The target was an AsnC family transcriptional regulator from Paracoccaceae, possibly a single domain of the full protein, with this sequence: MRCVFVQFRCQPGKTYEVADAIYDREVVSELYSTSGDFDLIAKVYIPEGEDVGHFLTKRLFDIPGISRTVTTMTFRAF

The site ran along a strand near the target's C-terminus and took in the loop after it and neighbouring side chains. The starting design was a 71-residue minibinder: GRMVANLTPKQRDNAESEIKQFAREMAEKYGPEVDSDVILKFDMDGYAVVTVNFADEYKDDVERLIRLLLQ

The two are predicted to dock like this:
């Protein structure tokens, strides 16, 4: 099981609705509101052998109210 | 050292597998504590940025990775 970090920019007024939907997808370990260019950051569990982009598109990116995301992957855990 | 590559969606399609293979090869060649870290960031449209931070002795290995990613 690997983790990636996903930052979400939400449409105006939609951040709580998007956060609730993200939690309901049951793929995040942590979800936080943030300031700046993004509204939310999530730590997302990715099953071994899954394509990260496909998994995120299937499980998270179809949520209404998301305007932009950035996914950060690292290739060494400390 | 540090190198940055900007990838199109087509180049990004193979980037995760290429980076995983690179990390495995570096660990096999130099040991599990090799000072070479790769970060891949991508947006919903598939445009990506790869950043590699590395000890200067690994420069040639990192340059090879960057060339593969940009094919």
């Amino acid at each position: 099981m690997r983790c990636v970090f996903v930052q979400f920019r939400c449409q105006p007024g939609k951040t709580y609705e998007v956060a609730d939907a993200i939690y309901d997808r049951e793929v995040v370990s942590e979800l936080y509101s943030t300031s700046g260019d993004f509204d939310l950051i999530a730590k997302v569990y990715i099953p071994e052998g899954e394509d990260v982009g496909h998994f995120l598109t299937k499980r998270l990116f179809d949520i209404p109210g998301i305007s932009r995301t950035v996914t950060t992957m690292t290739f060494r855990a400390f | 050292g540090r190198m940055v590559a900007n990838l199109t969606p087509k180049q990004r399609d193979n980037a995760e597998s290429e980076i995983k293979q690179f990390a495995r090869e570096m660990a096999e060649k130099y040991g599990p504590e090799v000072d070479s870290d790769v970060i891949l960031k991508f947006d919903m449209d598939g445009y990506a940025v790869v950043t590699v931070n590395f000890a200067d002795e690994y420069k040639d290995d990192v340059e090879r990775l960057i060339r593969l990613l940009l094919q």

All structures were computer models, and the effects on binding were predicted from them, not measured.

At the start, the binder's second strand paired with the target through backbone hydrogen bonds from binder Val38, Leu40 and Phe42 to target Phe75, Met73 and Thr71. The binder's first helix lay alongside, its Glu16 forming a salt bridge with target Arg2. Each round made one mutation in the current lead, the best design so far.

Were the binder to take on V34Q, the predicted result would be essentially no change in binding. Valine and glutamine at this loop position both made a backbone hydrogen bond to target Arg76. Binder Ser36 gained a backbone bond to that arginine while binder Asp37 lost its salt bridge to it, changes that may have offset each other.

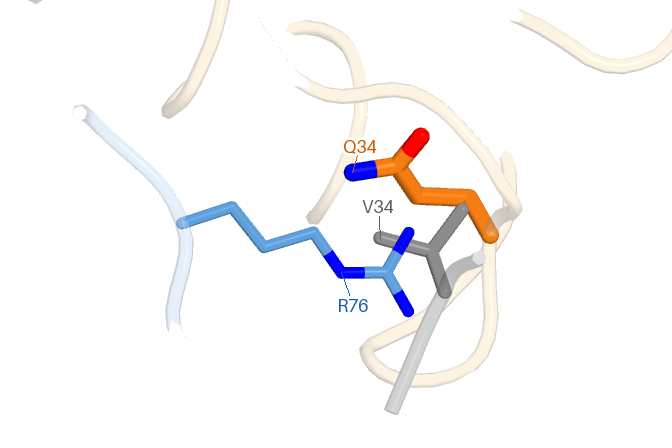
V34Q beside target Arg76, with the old side chain in gray, the new one in orange and the target in blue. Dashes in these pictures mark polar contacts in a single prediction; the text goes by what most predictions agree on, which may be fewer bonds.

With the current lead as the baseline, L40I lowered predicted affinity. Leu40 sat in the binder's pairing strand, its side chain against target Met73 and Phe75. The variant could not be placed reliably on the target, but isoleucine branches closer to the backbone and may have fitted this surface less well.

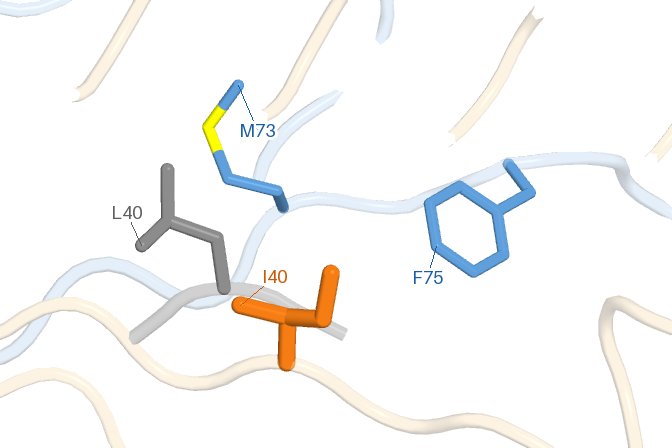
L40I with target Met73 and Phe75.

Computed binding strength for the F42W variant seemed lower than for the current lead. Phe42, on the same binder strand, nestled among target Val52, Gly53, Thr71 and Met73. Tryptophan's larger ring may have crowded that space, though the resulting model was too uncertain to show it.

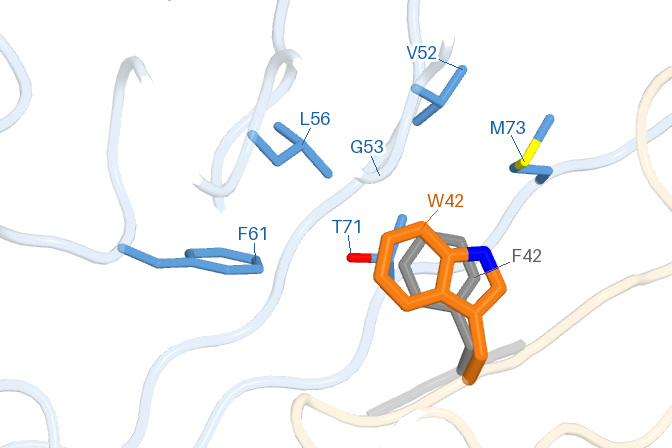
F42W among target Val52, Gly53, Leu56, Phe61, Thr71 and Met73.

With M44T, the binder was predicted to grip the target worse. Met44 reached from a binder loop to target Phe61, Arg68 and Thr69. No dependable arrangement emerged for threonine, whose short, branched side chain probably could not span the same distance.

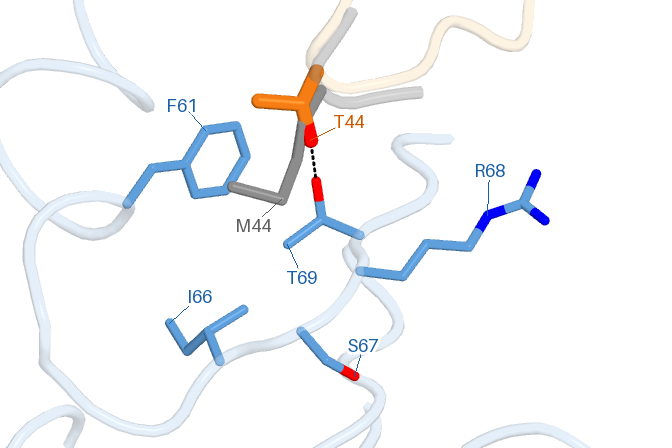
M44T with target Phe61 and Ile66 through Thr69.

Were the binder to take on M44S, the expected result would be weaker binding. This complex was also poorly defined. The two small polar replacements together suggested that methionine's length and nonpolar surface suited the patch around target Phe61.

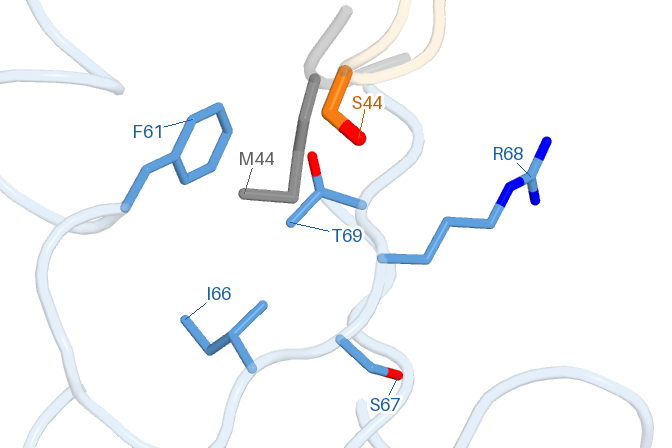
M44S with target Phe61 and Ile66 through Thr69.

Against the current lead, still the starting design, K20R raised predicted affinity. Lys20, in the binder's first helix, had rested on target Phe75 with its positive charge close to target Arg2. Arginine kept the ring contact without that close approach of like charges, and binder Arg12 gained a salt bridge to target Asp51. Since arginine is also positive, the benefit may have come from where the charge lay. K20R was carried forward.

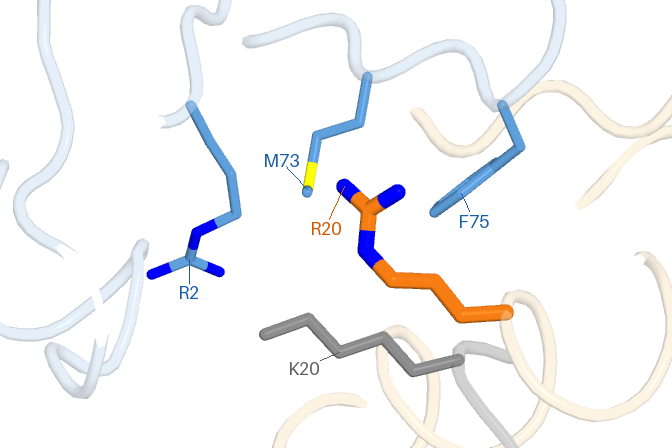
K20R with target Arg2, Met73 and Phe75.

Modelled binding strength for the I19L variant seemed level with the current lead. Either side chain at this helix position lay against target Phe75, suggesting that a nonpolar residue of equal size could serve. Binder Val38 regained a backbone bond to that phenylalanine, and binder Asp13 no longer sat close to target Asp51, but the lead was unchanged.

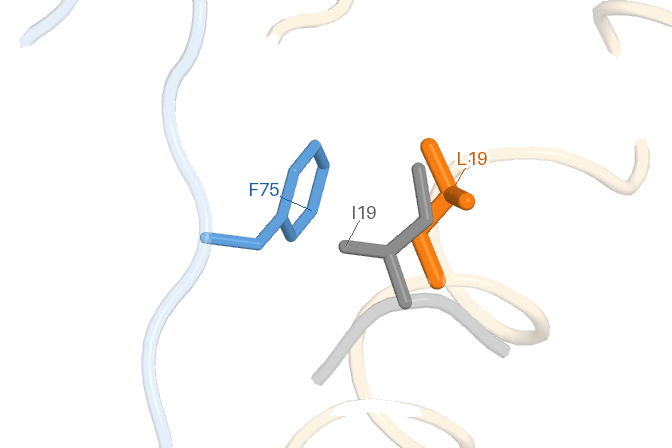
I19L beside target Phe75.

With I19V, the binder was expected to hold the target less tightly. Valine still reached target Phe75, but binder Glu16 and Val38 lost their contacts with it. The shorter side chain may have loosened the cluster around the ring, outweighing the separation of binder Asp13 from target Asp51 that also occurred here.

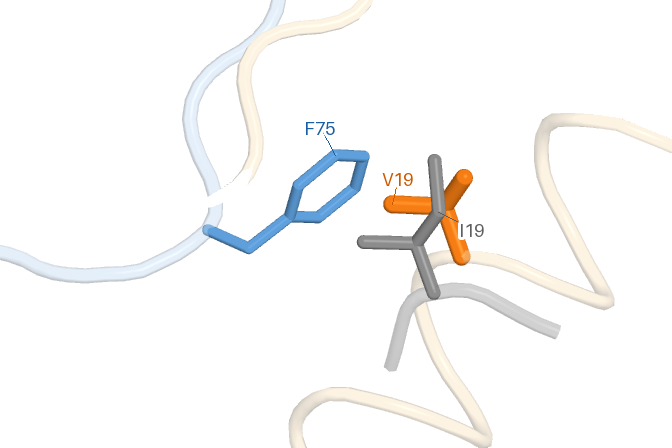
I19V beside target Phe75.

Were the binder to take on D13L, the predicted result would be a large improvement in binding. Asp13, in the binder's first helix, had held a negative charge near target Asp51, whereas leucine was neutral and only grazed it. Binder Ile39 also settled against target Thr74, while binder Phe42 lost contact with target Leu56. Relief of repulsion probably contributed, although separating these charges had not sufficed in the previous two rounds. This variant became the current lead.

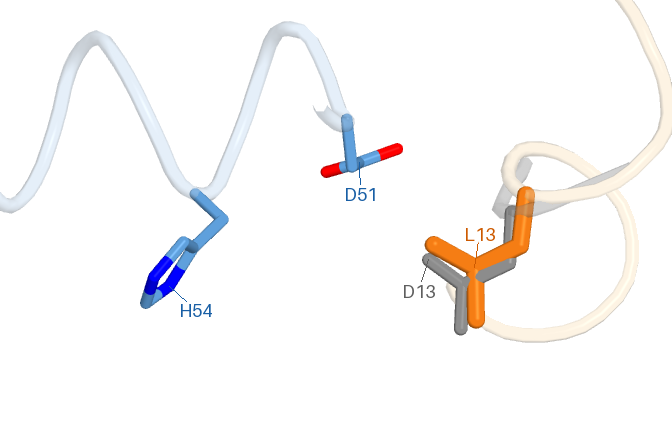
D13L with target Asp51 and His54.

With that lead as the baseline, L13N lowered computed affinity. Asparagine, a neutral counterpart of aspartate, kept no lasting contact with the target, where leucine had brushed target Asp51. Leucine therefore seemed to offer more than neutrality, perhaps through its nonpolar surface or its stronger tendency to form a helix.

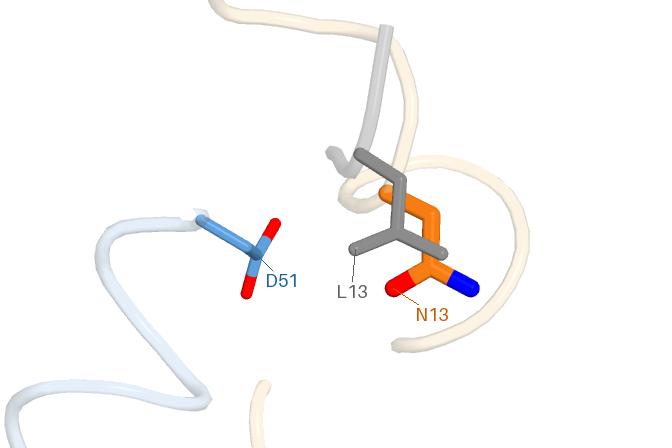
L13N near target Asp51.

Predicted binding strength for the P32I variant was far lower than for the current lead. Pro32, in a binder loop, had lightly touched target Arg76, and isoleucine made no consistent contact. The salt bridge from binder Arg12 to target Asp51 disappeared, as did the contact of binder Ile39 with target Thr74. Binder Lys41 met target Val70 but lost its hydrogen bond to target Thr72. Such scattered changes suggested that proline's rigidity helped position the wider interface.

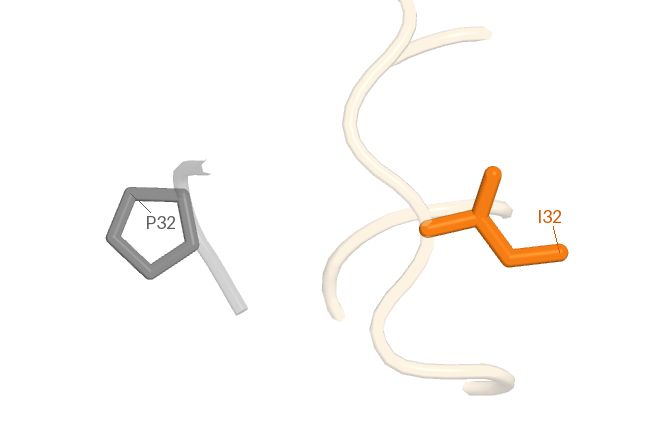
P32I, with the old binder overlaid on the new pose and no target residue near enough to draw.

With A23M, the binder was predicted to grip the target better. Ala23, in the binder's first helix, had made no sustained contact, while the longer methionine just reached target Phe75 and Arg76. Binder Lys41 also came to rest on target Val70. Methionine plausibly extended the nonpolar cover around the target's phenylalanine, and A23M joined K20R and D13L in the current lead.

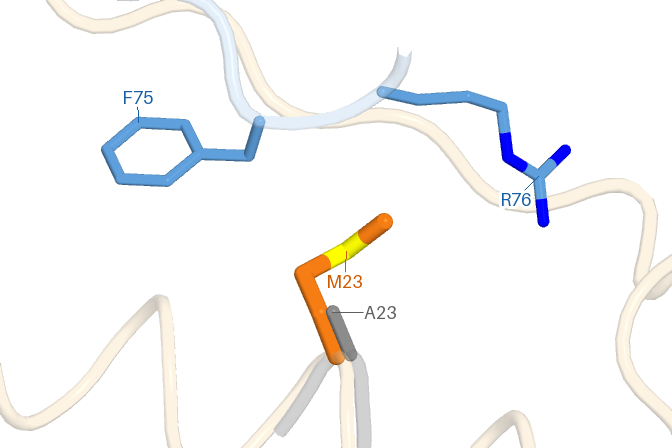
A23M with target Phe75 and Arg76.

Were the binder to take on D37W, the expected result would be a large loss of binding. Asp37, in the binder's pairing strand, had been in marginal contact with target Arg76. Tryptophan lay against target Phe78 instead, while binder Ile39 and Lys41 lost their contacts with target Thr74 and Val70, respectively. The bulky ring may have disturbed the strand, and removing a negative charge near an arginine may have added to the cost.

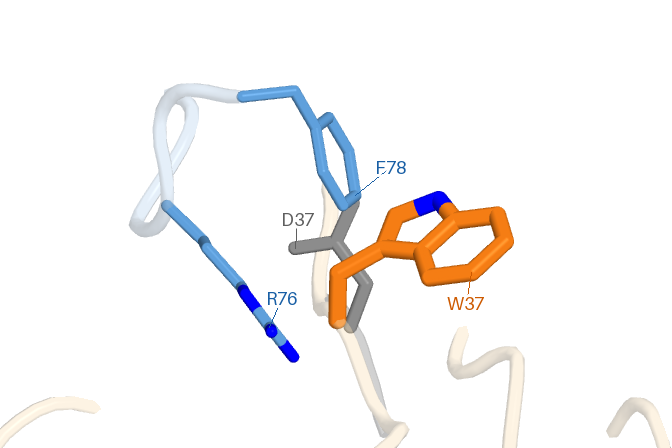
D37W with target Arg76 and Phe78.

Relative to the current lead, I39L sharply lowered predicted affinity. Binder Ile39 had rested on target Thr74, but leucine only skimmed target Thr72. Closer contact between binder Met23 and target Phe75 did not compensate. Isoleucine's branching near the backbone favors strands and probably also directed its bulk toward target Thr74.

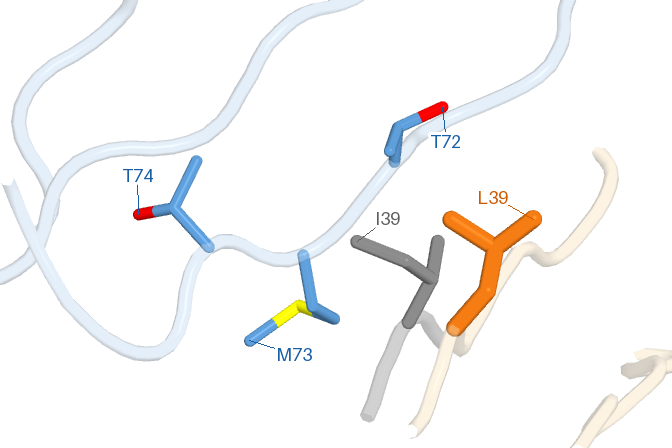
I39L with target Thr72, Met73 and Thr74.

Computed binding strength for the L13F variant seemed lower than for the current lead. Phenylalanine pressed against target Asp51, which leucine had scarcely touched. An aromatic ring is a poor partner for a carboxylate and may have screened it from water, so fuller contact was not necessarily useful.

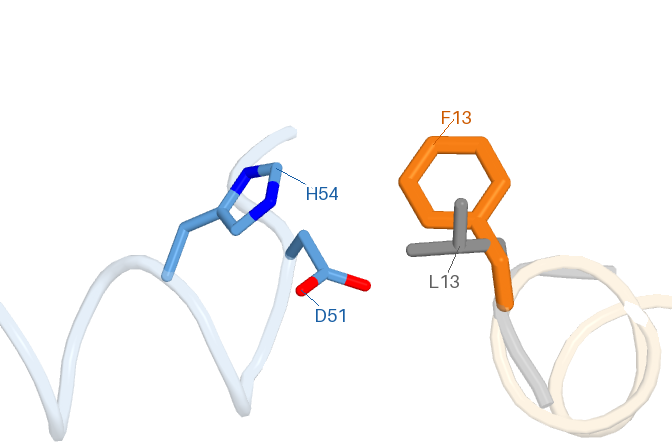
L13F with target Asp51 and His54.

With I19E, the binder was predicted to grip the target far worse. Binder Ile19 had supplied a nonpolar surface for target Phe75, and the glutamate variant had no well-defined position on the target. Burying a negative charge against the ring was the likely penalty.

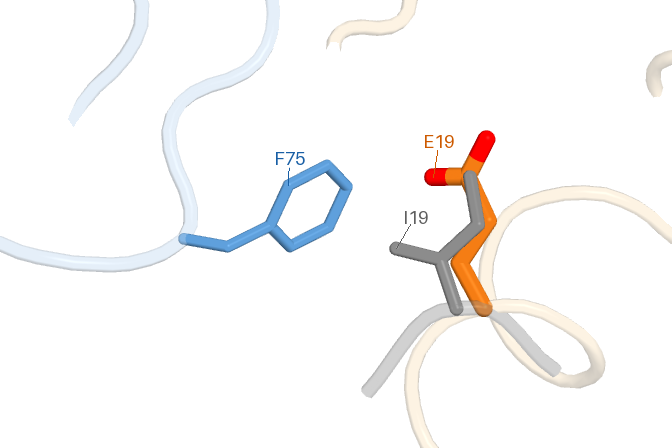
I19E beside target Phe75.

Were the binder to take on I39T, the modelled result would be weaker binding. Threonine lost the contact with target Thr74 and found no stable alternative, though binder Met23 leaned more fully on target Phe75. Because threonine branches as isoleucine does, branching alone seemed insufficient without the larger nonpolar side chain.

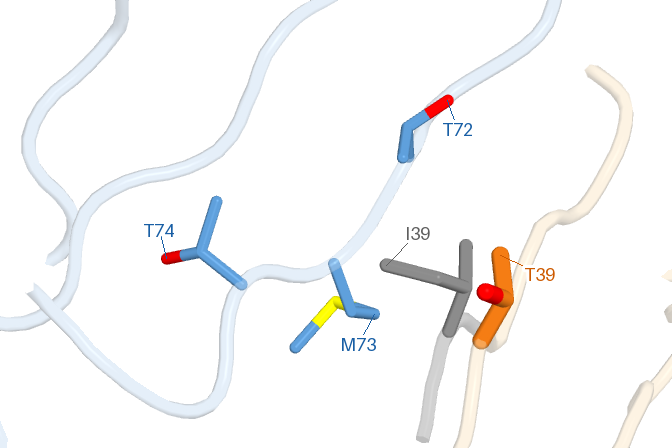
I39T with target Thr72, Met73 and Thr74.

With the current lead as the baseline, I39D lowered expected affinity. Aspartate gave up target Thr74 for a glancing contact with target Thr72. Binder Val34 lost its backbone bond to target Arg76, and binder Val38 left target Phe75. In return, binder Arg20 hydrogen-bonded to the backbone of target Thr74, and binder Met23 settled on target Phe75. The contacts did not clearly explain why aspartate and threonine cost less than leucine.

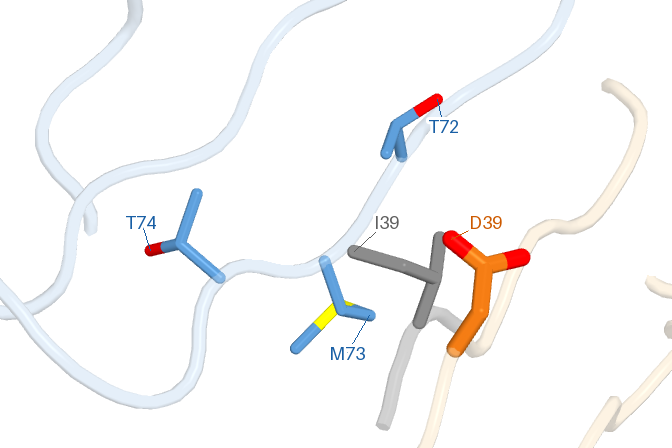
I39D with target Thr72, Met73 and Thr74.

Predicted binding strength for the L40S variant was far lower than for the current lead. Binder Leu40 had combined a backbone bond to target Met73 with packing against that residue and target Phe75. The serine variant gave no trustworthy model of the complex, but so small and polar a side chain presumably left both nonpolar partners poorly covered.

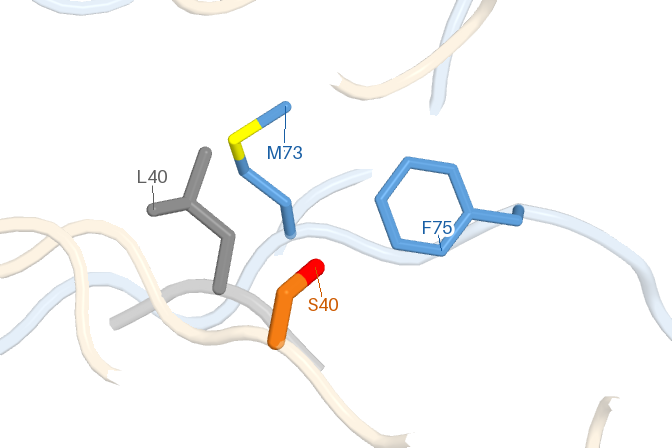
L40S with target Met73 and Phe75.

The best design overall carried D13L, K20R and A23M. It was predicted to bind far better than the start, and its interface was modelled with confidence. Its sequence was: GRMVANLTPKQRLNAESEIRQFMREMAEKYGPEVDSDVILKFDMDGYAVVTVNFADEYKDDVERLIRLLLQ

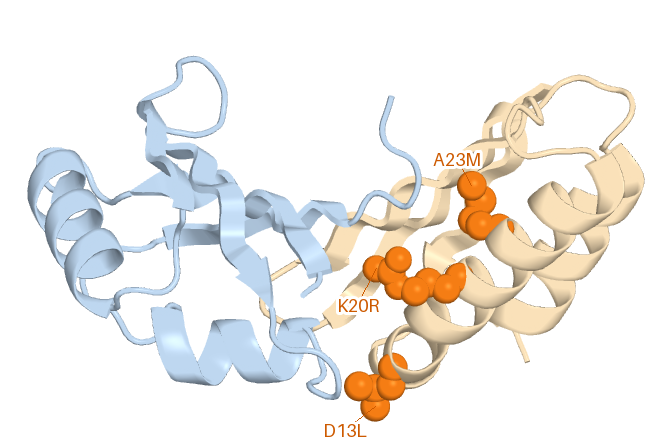
The final complex, with the target in pale blue, the binder in pale orange and the side chains that differ from the start as orange spheres.

For this target, the predictions favored a binder strand that paired with the target's backbone and carried closely fitted nonpolar side chains: isoleucine at 39 against target Thr74, leucine at 40 against target Met73 and Phe75, and phenylalanine at 42 beside target Val52 and Gly53. In the flanking binder loops they favored proline at 32 and a long methionine at 44. On the binder helix, they favored surrounding target Phe75 with isoleucine or leucine at 19, arginine at 20 and methionine at 23, and placing leucine at 13. Salt bridges from binder Arg12 and Glu16 to target Asp51 and Arg2 accompanied this arrangement, though neither binder position was varied.

The predictions disfavored acidic residues at binder positions 13, 19 and 39, and shorter or polar replacements at the nonpolar contacts. They also disfavored added aromatic bulk at 13, 37 and 42, and the exchange of leucine and isoleucine within the pairing strand, where shape appeared to matter as well as hydrophobicity.